Q: The target is a bacterial Cu-Zn superoxide dismutase, with this sequence: MKIRALLTAAALTAALPALAQEGAGTPPPADKKTPPKGQTAKAQVKDSEGKDVGEITLEQTKQGILIKGKLSNLPPGQHAFHIHEVGKCEGPAFTTAGGHFNPSKKAHGLLAPKGKHHGDLPNLYVAQDGTVQFDIFSQNGLTVKSLFDKDGSAMVVHAKEDDYHTDPTGDAGGRIACGVVEKT

The starting design is a minibinder of 68 residues: NEIKYTKEFVDFFREQYRDARARLRRYVREGRRNGTLDEQDKEALRGLFEFFLERYERARRKYRRLLQ

Predicted structure:
């Protein structure tokens, strides 16, 4: 009896598309001698009353995204900090920013077994004078380019800390500051 | 309209300051019972409460001015 092994081999020709390799049409490093310029973005963050909170910058690197910020006019303590899936920041509640940025459709939580959102970030620690300055390096699969899809994206600060486990929001409470992510 | 919009801010900050007050009260009560009260944590929670209360009061004053 001849088993048609040919049919099973055809199912394995899901030739892993070399799309990632061809899609990485980055210039060869040896040709330029200068580091490749990473794509950048900014968000001007405002509180629920429309007052300035500060600026956040995002820079694409080969190893992930460097997110820097200097914020003020925030309540002291730990505050959840996320990227949201819609680039609209309408107060007082900022519901227009939608849910967390999550193109991979994973659960919330940097420490969750089924996590994480691409938009999941560590908590901010705001000083008693209402200020925080931070560098955060994200390796969640986030890219700066992905932040400019059809709906855009927003940076959101919450009233409570992220517990790093609880789907869908980390039990972070209300949204107290928001900034639309824009190309730079 | 501006009156309705301002009322949304009053309602938002009322919810936030009440939640912050409840968190502070719970922290103090449980911290005293368990011997775990930390002064820096208490001051952070107090700061959170005061932050939202101030904004609530400011929004409420604006709202009352709009109503005469």
């Amino acid at each position: 009896m001849k088993i048609r092994a040919l049919l099973t081999a055809a199912a394995l020709t899901a030739a892993l598309p070399a799309l990632a390799q061809e899609g990485a049409g980055t210039p060869p490093p040896a040709d330029k001698k200068t580091p490749p310029k990473g794509q950048t973005a900014k968000a001007q963050v405002k509180d629920s009353e429309g007052k300035d909170v500060g600026e956040i910058t995002l820079e694409q690197t080969k190893q992930g995204i460097l997110i820097k910020g200097k914020l003020s006019n925030l309540p002291p303590g730990q505050h959840a900090f996320h990227i949201h899936e819609v680039g609209k920041c309408e107060g007082p509640a900022f519901t227009t920013a939608g849910g967390h940025f999550n193109p991979s459709k994973k659960a919330h939580g940097l420490l969750a077994p089924k996590g994480k959102h691409h938009g999941d970030l560590p908590n901010l620690y705001v000083a008693q004078d209402g200020t925080v300055q931070f560098d955060i390096f994200s390796q969640n699969g986030l890219t700066v380019k992905s932040l400019f899809d059809k709906d855009g994206s927003a940076m959101v600060v919450h009233a409570k800390e992220d517990d790093y486990h609880t789907d869908p929001t980390g039990d972070a409470g209300g949204r107290i500051a928001c900034g639309v992510v824009e190309k730079t | 309209n501006e009156i309705k919009y301002t009322k949304e801010f009053v309602d938002f900050f009322r919810e936030q300051y009440r939640d912050a007050r409840a968190r502070l009260r719970r922290y103090v009560r449980e911290g005293r019972r368990n011997g775990t009260l930390d002064e820096q944590d208490k001051e952070a929670l107090r700061g959170l409460f005061e932050f939202f209360l101030e904004r609530y009061e400011r929004a409420r004053r604006k709202y009352r001015r709009l109503l005469q």

Where do the two meet?

A: Mostly on the target's loops. The binder's first helix lies against target S48, E49, P92 and A93 and forms a salt bridge with target E161. Its second helix meets target L74, P75, A159 and the strand residue I176, and also reaches E49. All structures and binding outcomes here are computed, not measured.

Q: What does the first trial, F to L at position 51 in the binder's second helix, do?

A: It is predicted to weaken binding greatly. Binder F51 rests against target L74 and P75, and with leucine the binder can no longer be placed reliably on the target. Leucine is still hydrophobic, so the ring's size or flat face probably matters. The starting design is kept.

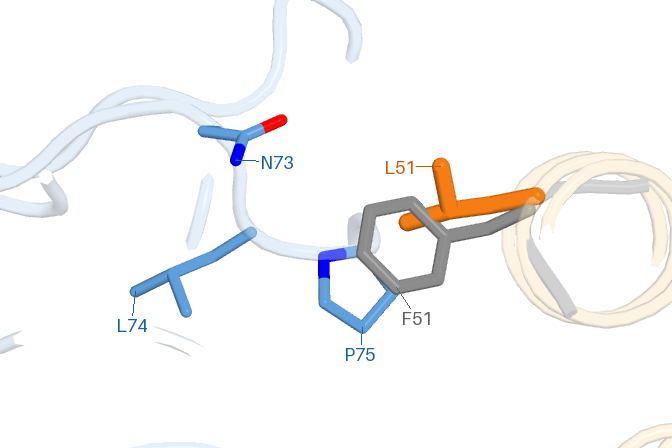
F to L at position 51, with the variant laid onto the earlier design's pose, shows the old side chain in gray, the new in orange, and target N73, L74 and P75 in blue. Here and below, any dashes link polar atoms that lie close in one sampled model; the text counts only contacts that most of the models share.

Q: And F to V at position 51?

A: This too is predicted to weaken binding greatly, so F51 stays. There is no trustworthy bound arrangement to inspect, but short, branched valine presumably cannot cover target L74 and P75 as the ring does.

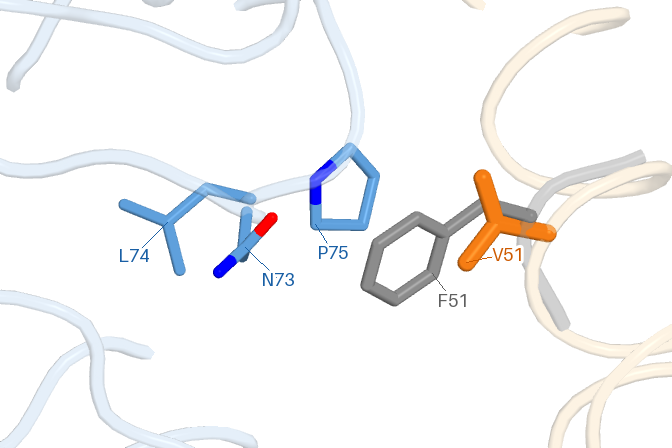
F to V at position 51 is shown with target N73, L74 and P75.

Q: What about Y to R at position 5, in the first helix?

A: The mutation is predicted to strengthen binding, and this becomes the best design so far. The tyrosine only grazes target G91, and the arginine holds no consistent contact with the target in this structure, so the contacts don't explain the gain.

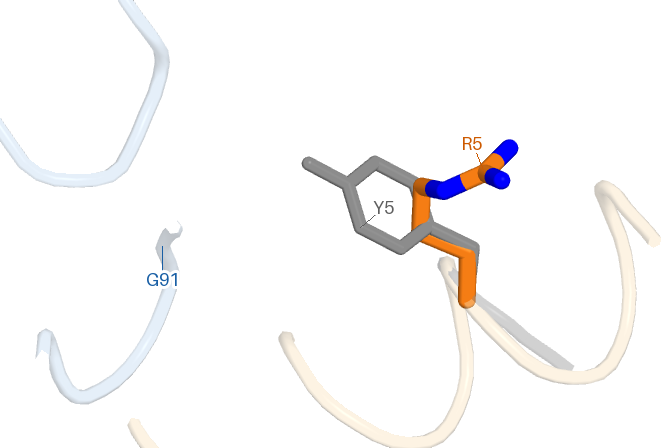
Y to R at position 5 is shown with target G91.

Q: With R5 in place, how does E to T at position 43, in the second helix, fare?

A: Predicted binding is about the same, and the mutation is not kept. Both side chains just brush target Q128, which suggests the negative charge does little here. Binder F9 picks up a contact with target E49, to no evident benefit.

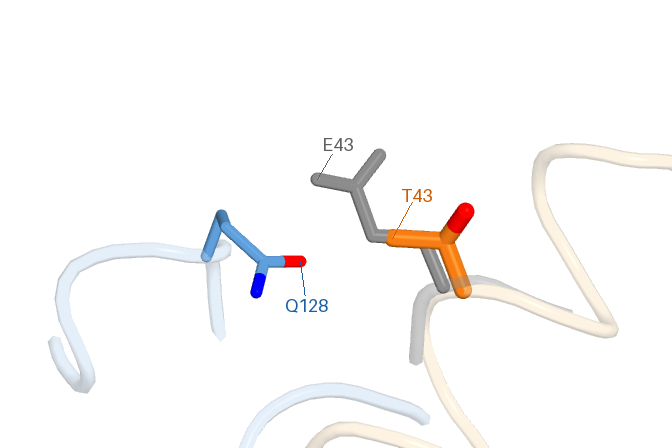
E to T at position 43 is shown with target Q128.

Q: What happens with F to K at position 9, in the first helix?

A: It is predicted to leave binding much as it is. The ring lies against target S48 and P92, while lysine lies against E49 and P92, its long hydrocarbon stem perhaps standing in for the ring. Binder F12, F51 and R55 gain contacts with target S48, N73 and E49, respectively. With no net advantage, F9 remains.

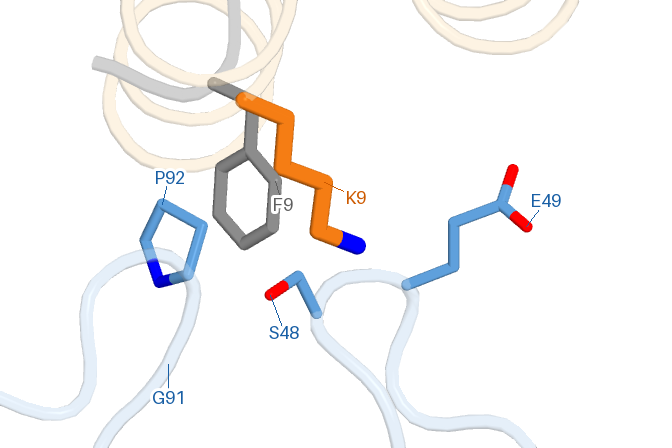
F to K at position 9 is shown with target S48, E49, G91 and P92.

Q: How about two mutations together in the second helix, A to T at position 44 and A to F at position 59?

A: The pair is predicted to strengthen binding, and both are carried forward. Binder A44 only skims target P76, G77 and Q128, whereas threonine settles against P76 and makes a hydrogen bond to Q128. Binder A59 has no lasting contact, whereas phenylalanine reaches target E49. Elsewhere, binder F9 gains contact with E49, and binder R58 comes near target K51, another positive charge. Both larger side chains plausibly fill space that alanine leaves empty, but neither can be credited alone.

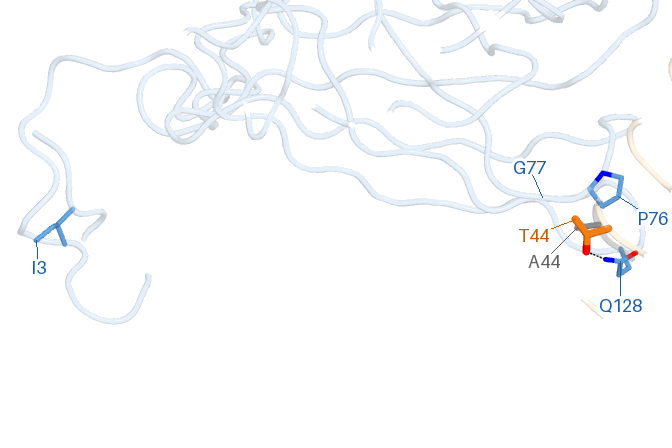
A to T at position 44 is shown with target I3, P76, G77 and Q128.

Q: On that design, what does E to Q at position 43 do?

A: No real change in binding is predicted, so E43 stays. Glutamine keeps roughly the shape of glutamate without its charge, and it makes the same glancing contact with target Q128.

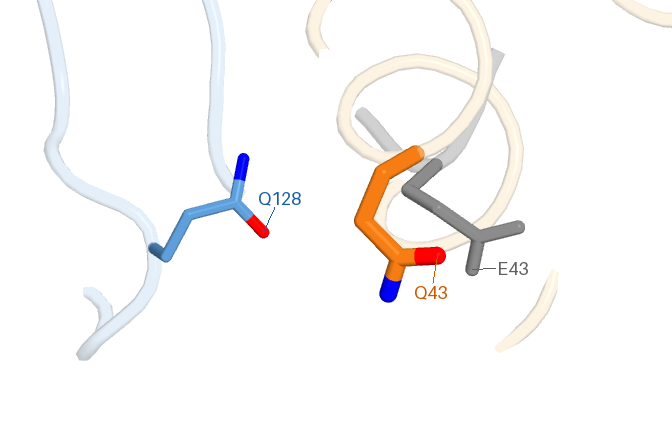
E to Q at position 43 is shown with target Q128.

Q: And L to A at position 48, in the binder's second helix?

A: This is predicted to strengthen binding, and A48 joins the best design so far. Leucine presses on target P75, while alanine only grazes P75 and P76. The nearby rings adjust: binder F51 gains target N73, and binder F52 gains P75 while giving up A159. A smaller residue may let those rings sit better against the loop, outweighing the contact it loses itself.

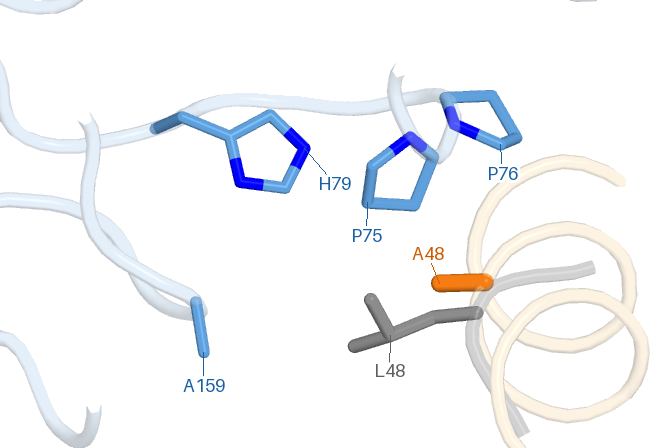
L to A at position 48 is shown with target P75, P76, H79 and A159.

Q: What comes of F to I at position 51 together with R to N at position 55, a helical turn further on?

A: Together they are predicted to weaken binding greatly, and neither is kept. Beforehand, binder F51 covers target N73, L74 and P75, and binder R55 forms a salt bridge with target E49. Afterwards, the binder has no dependable placement. Losing either the ring or the charge could be costly, and this trial cannot separate the two.

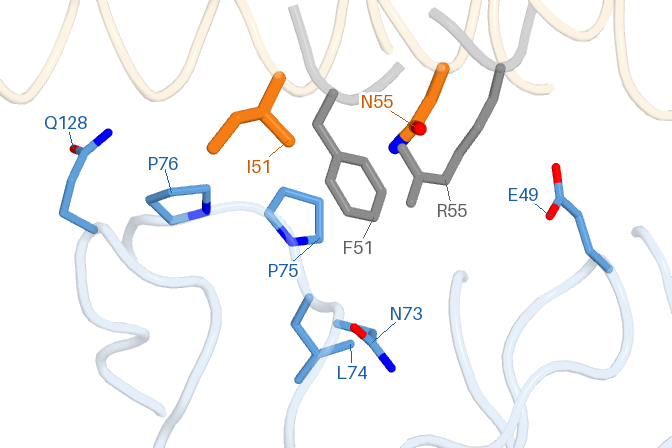
F to I at position 51 and R to N at position 55 are shown with target E49, N73, L74, P75, P76 and Q128.

Q: What about R to E at position 55, on its own?

A: Binding is predicted to weaken sharply, so R55 is retained. Its salt bridge with target E49 gives way to two negative charges close together. Trading attraction for repulsion is the likely cause, since this time binder F51 is unchanged.

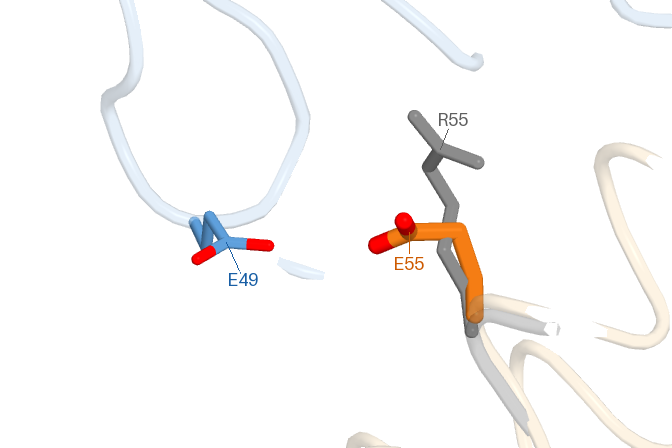
R to E at position 55 is shown with target E49.

Q: And E to R at position 43?

A: Predicted binding hardly moves, and the mutation is dropped. Arginine, like glutamate, only brushes target Q128. With negative, neutral and positive side chains all faring alike, this position seems too peripheral for its charge to count.

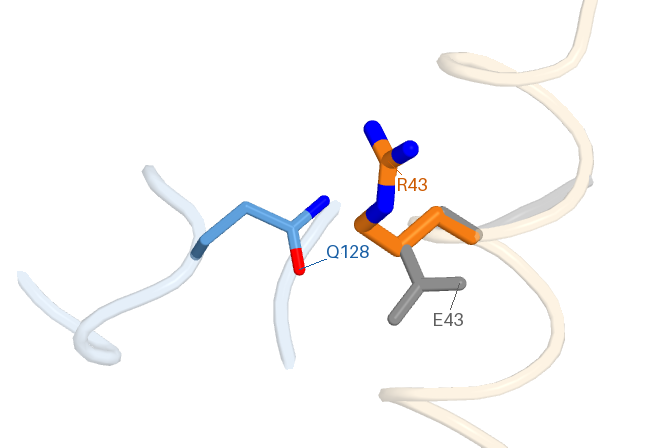
E to R at position 43 is shown with target Q128.

Q: How does F to L at position 9 turn out?

A: It is predicted to make little difference to binding, so F9 stays. In the best design so far the ring touches target S48, E49 and P92. Leucine keeps only E49, while binder F12 gains target I176. As lysine is also tolerated, position 9 apparently does not need a ring.

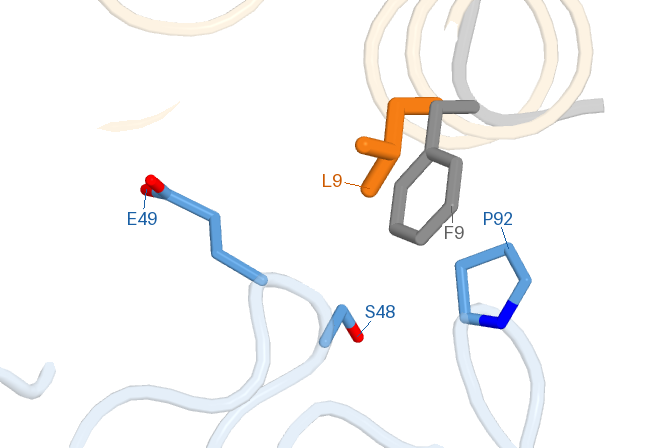
F to L at position 9 is shown with target S48, E49 and P92.

Q: What does A to G at position 48 do?

A: Binding is predicted to stay about level, and alanine is kept. Both residues make only faint contact with target P75 and P76. The methyl group seems to add little, which fits the idea that alanine helps by leaving room.

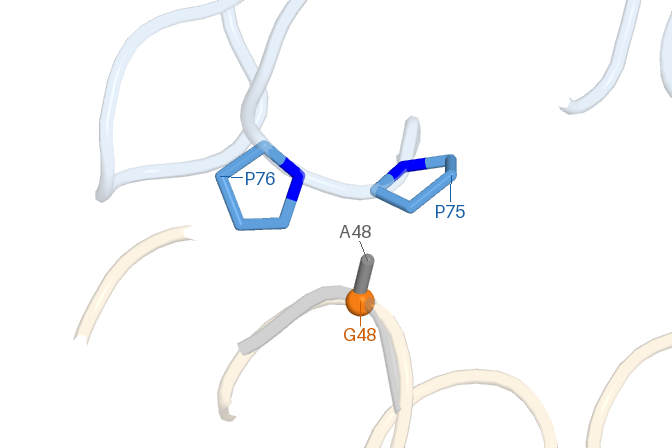
A to G at position 48 is shown with target P75 and P76.

Q: In the first helix, what about E to Q at position 8 with F to D at position 12?

A: This pair is predicted to weaken binding and is set aside. Glutamine rests on target P92 just as glutamate does. Binder F12, however, spreads over target S48, P92 and A93, while aspartate scarcely reaches P92 and A93. A short, charged side chain is a poor match for proline and alanine, so position 12 is the likelier cause, though neither mutation is tried alone.

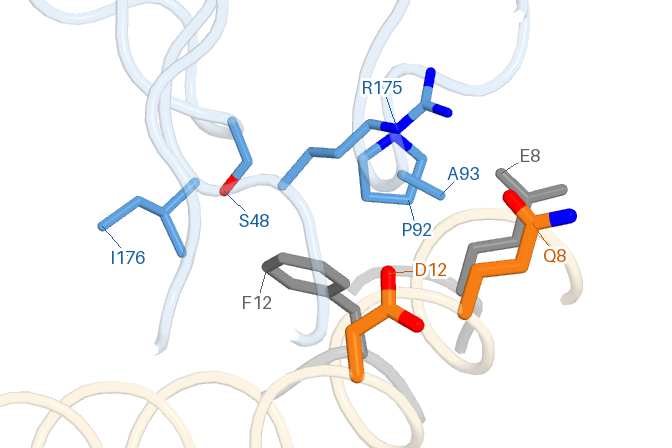
F to D at position 12 and E to Q at position 8 are shown with target S48, P92, A93, R175 and I176.

Q: And R to K at position 5?

A: The prediction is for essentially unchanged binding, so R5 remains. In the best design so far, the arginine now donates a hydrogen bond to the backbone of target G91, and lysine does the same. Either long, positive side chain appears to serve.

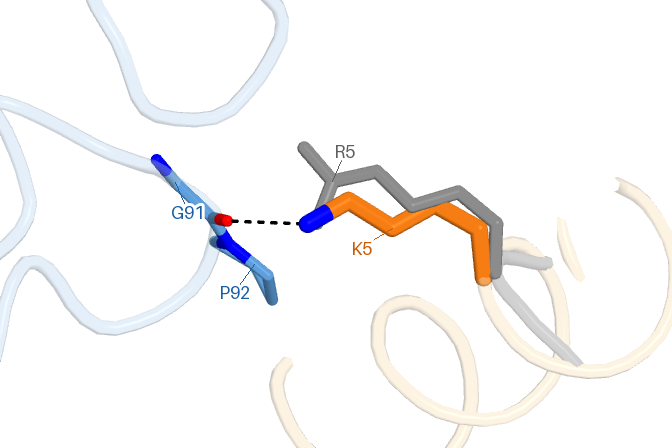
R to K at position 5 is shown with target G91 and P92.

Q: What happens with A to W at position 48?

A: It is predicted to weaken binding greatly, and A48 stays. Where alanine skims target P75 and P76, tryptophan lies against P75, A159 and K160 and makes a hydrogen bond to the backbone of A159. Those added contacts don't explain the loss by themselves. Since leucine also fares worse than alanine, and glycine about as well, bulk here probably keeps the rest of the helix from seating well.

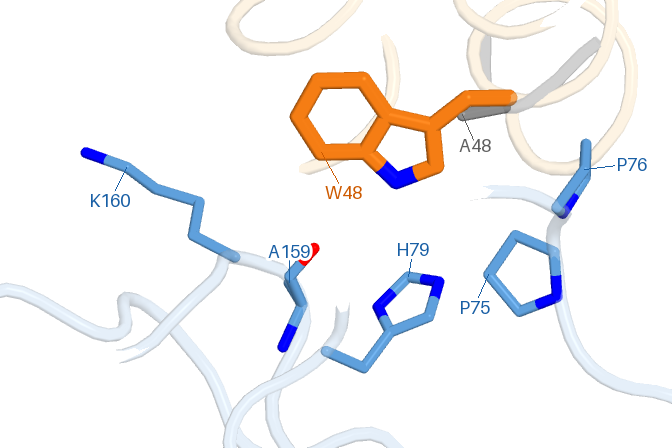
A to W at position 48 is shown with target P75, P76, H79, A159 and K160.

Q: How does E to W at position 8 fare?

A: Binding is predicted to weaken, so E8 is kept. Glutamate touches target P92, and tryptophan covers both P92 and A93. But binder F12 loses those same residues, gaining target I176 instead, and binder R5 loses its hydrogen bond to target G91. The large ring seems to win its place at its neighbours' expense.

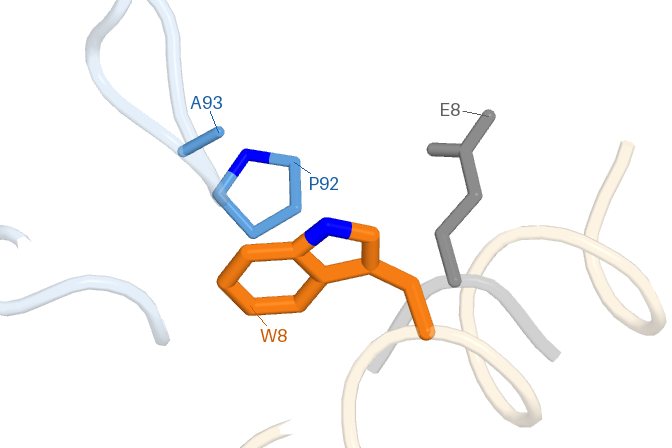
E to W at position 8 is shown with target P92 and A93.

Q: Which design is best overall?

A: The one combining Y to R at position 5, A to T at position 44, L to A at position 48 and A to F at position 59. Together these mutations are predicted to strengthen binding greatly over the starting design, and the interface is modelled with confidence.

Its sequence is: NEIKRTKEFVDFFREQYRDARARLRRYVREGRRNGTLDEQDKETLRGAFEFFLERYERFRRKYRRLLQ

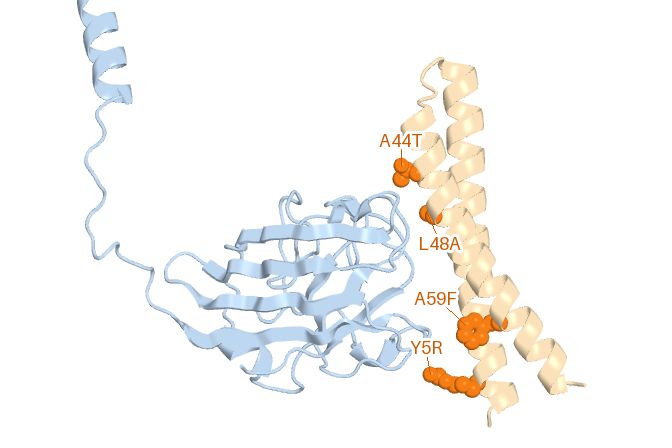
The whole final complex shows the target in pale blue and the binder in pale orange, with side chains that differ from the start as orange spheres.

Q: So what does this target want from a binder?

A: Most clearly, the predictions favor phenylalanine at binder position 51, against target N73, L74 and P75, and arginine at position 55, paired with target E49. They favor a small residue, alanine or glycine, at position 48, perhaps so that binder F51 and F52 can settle onto the target. T44 on target P76 and F59 on target E49 are supported as a pair.

In the first helix, they favor arginine or lysine at position 5, near the backbone of target G91, and probably a ring at position 12, over target P92 and A93. Binder positions 9 and 43 accept every replacement tried.

They disfavor an aliphatic residue at binder position 51, a negative charge at 55, bulk at 48, tryptophan at 8 and probably aspartate at 12. A larger side chain can touch more of this target and still weaken predicted binding, so each is best judged along with what happens to its neighbours.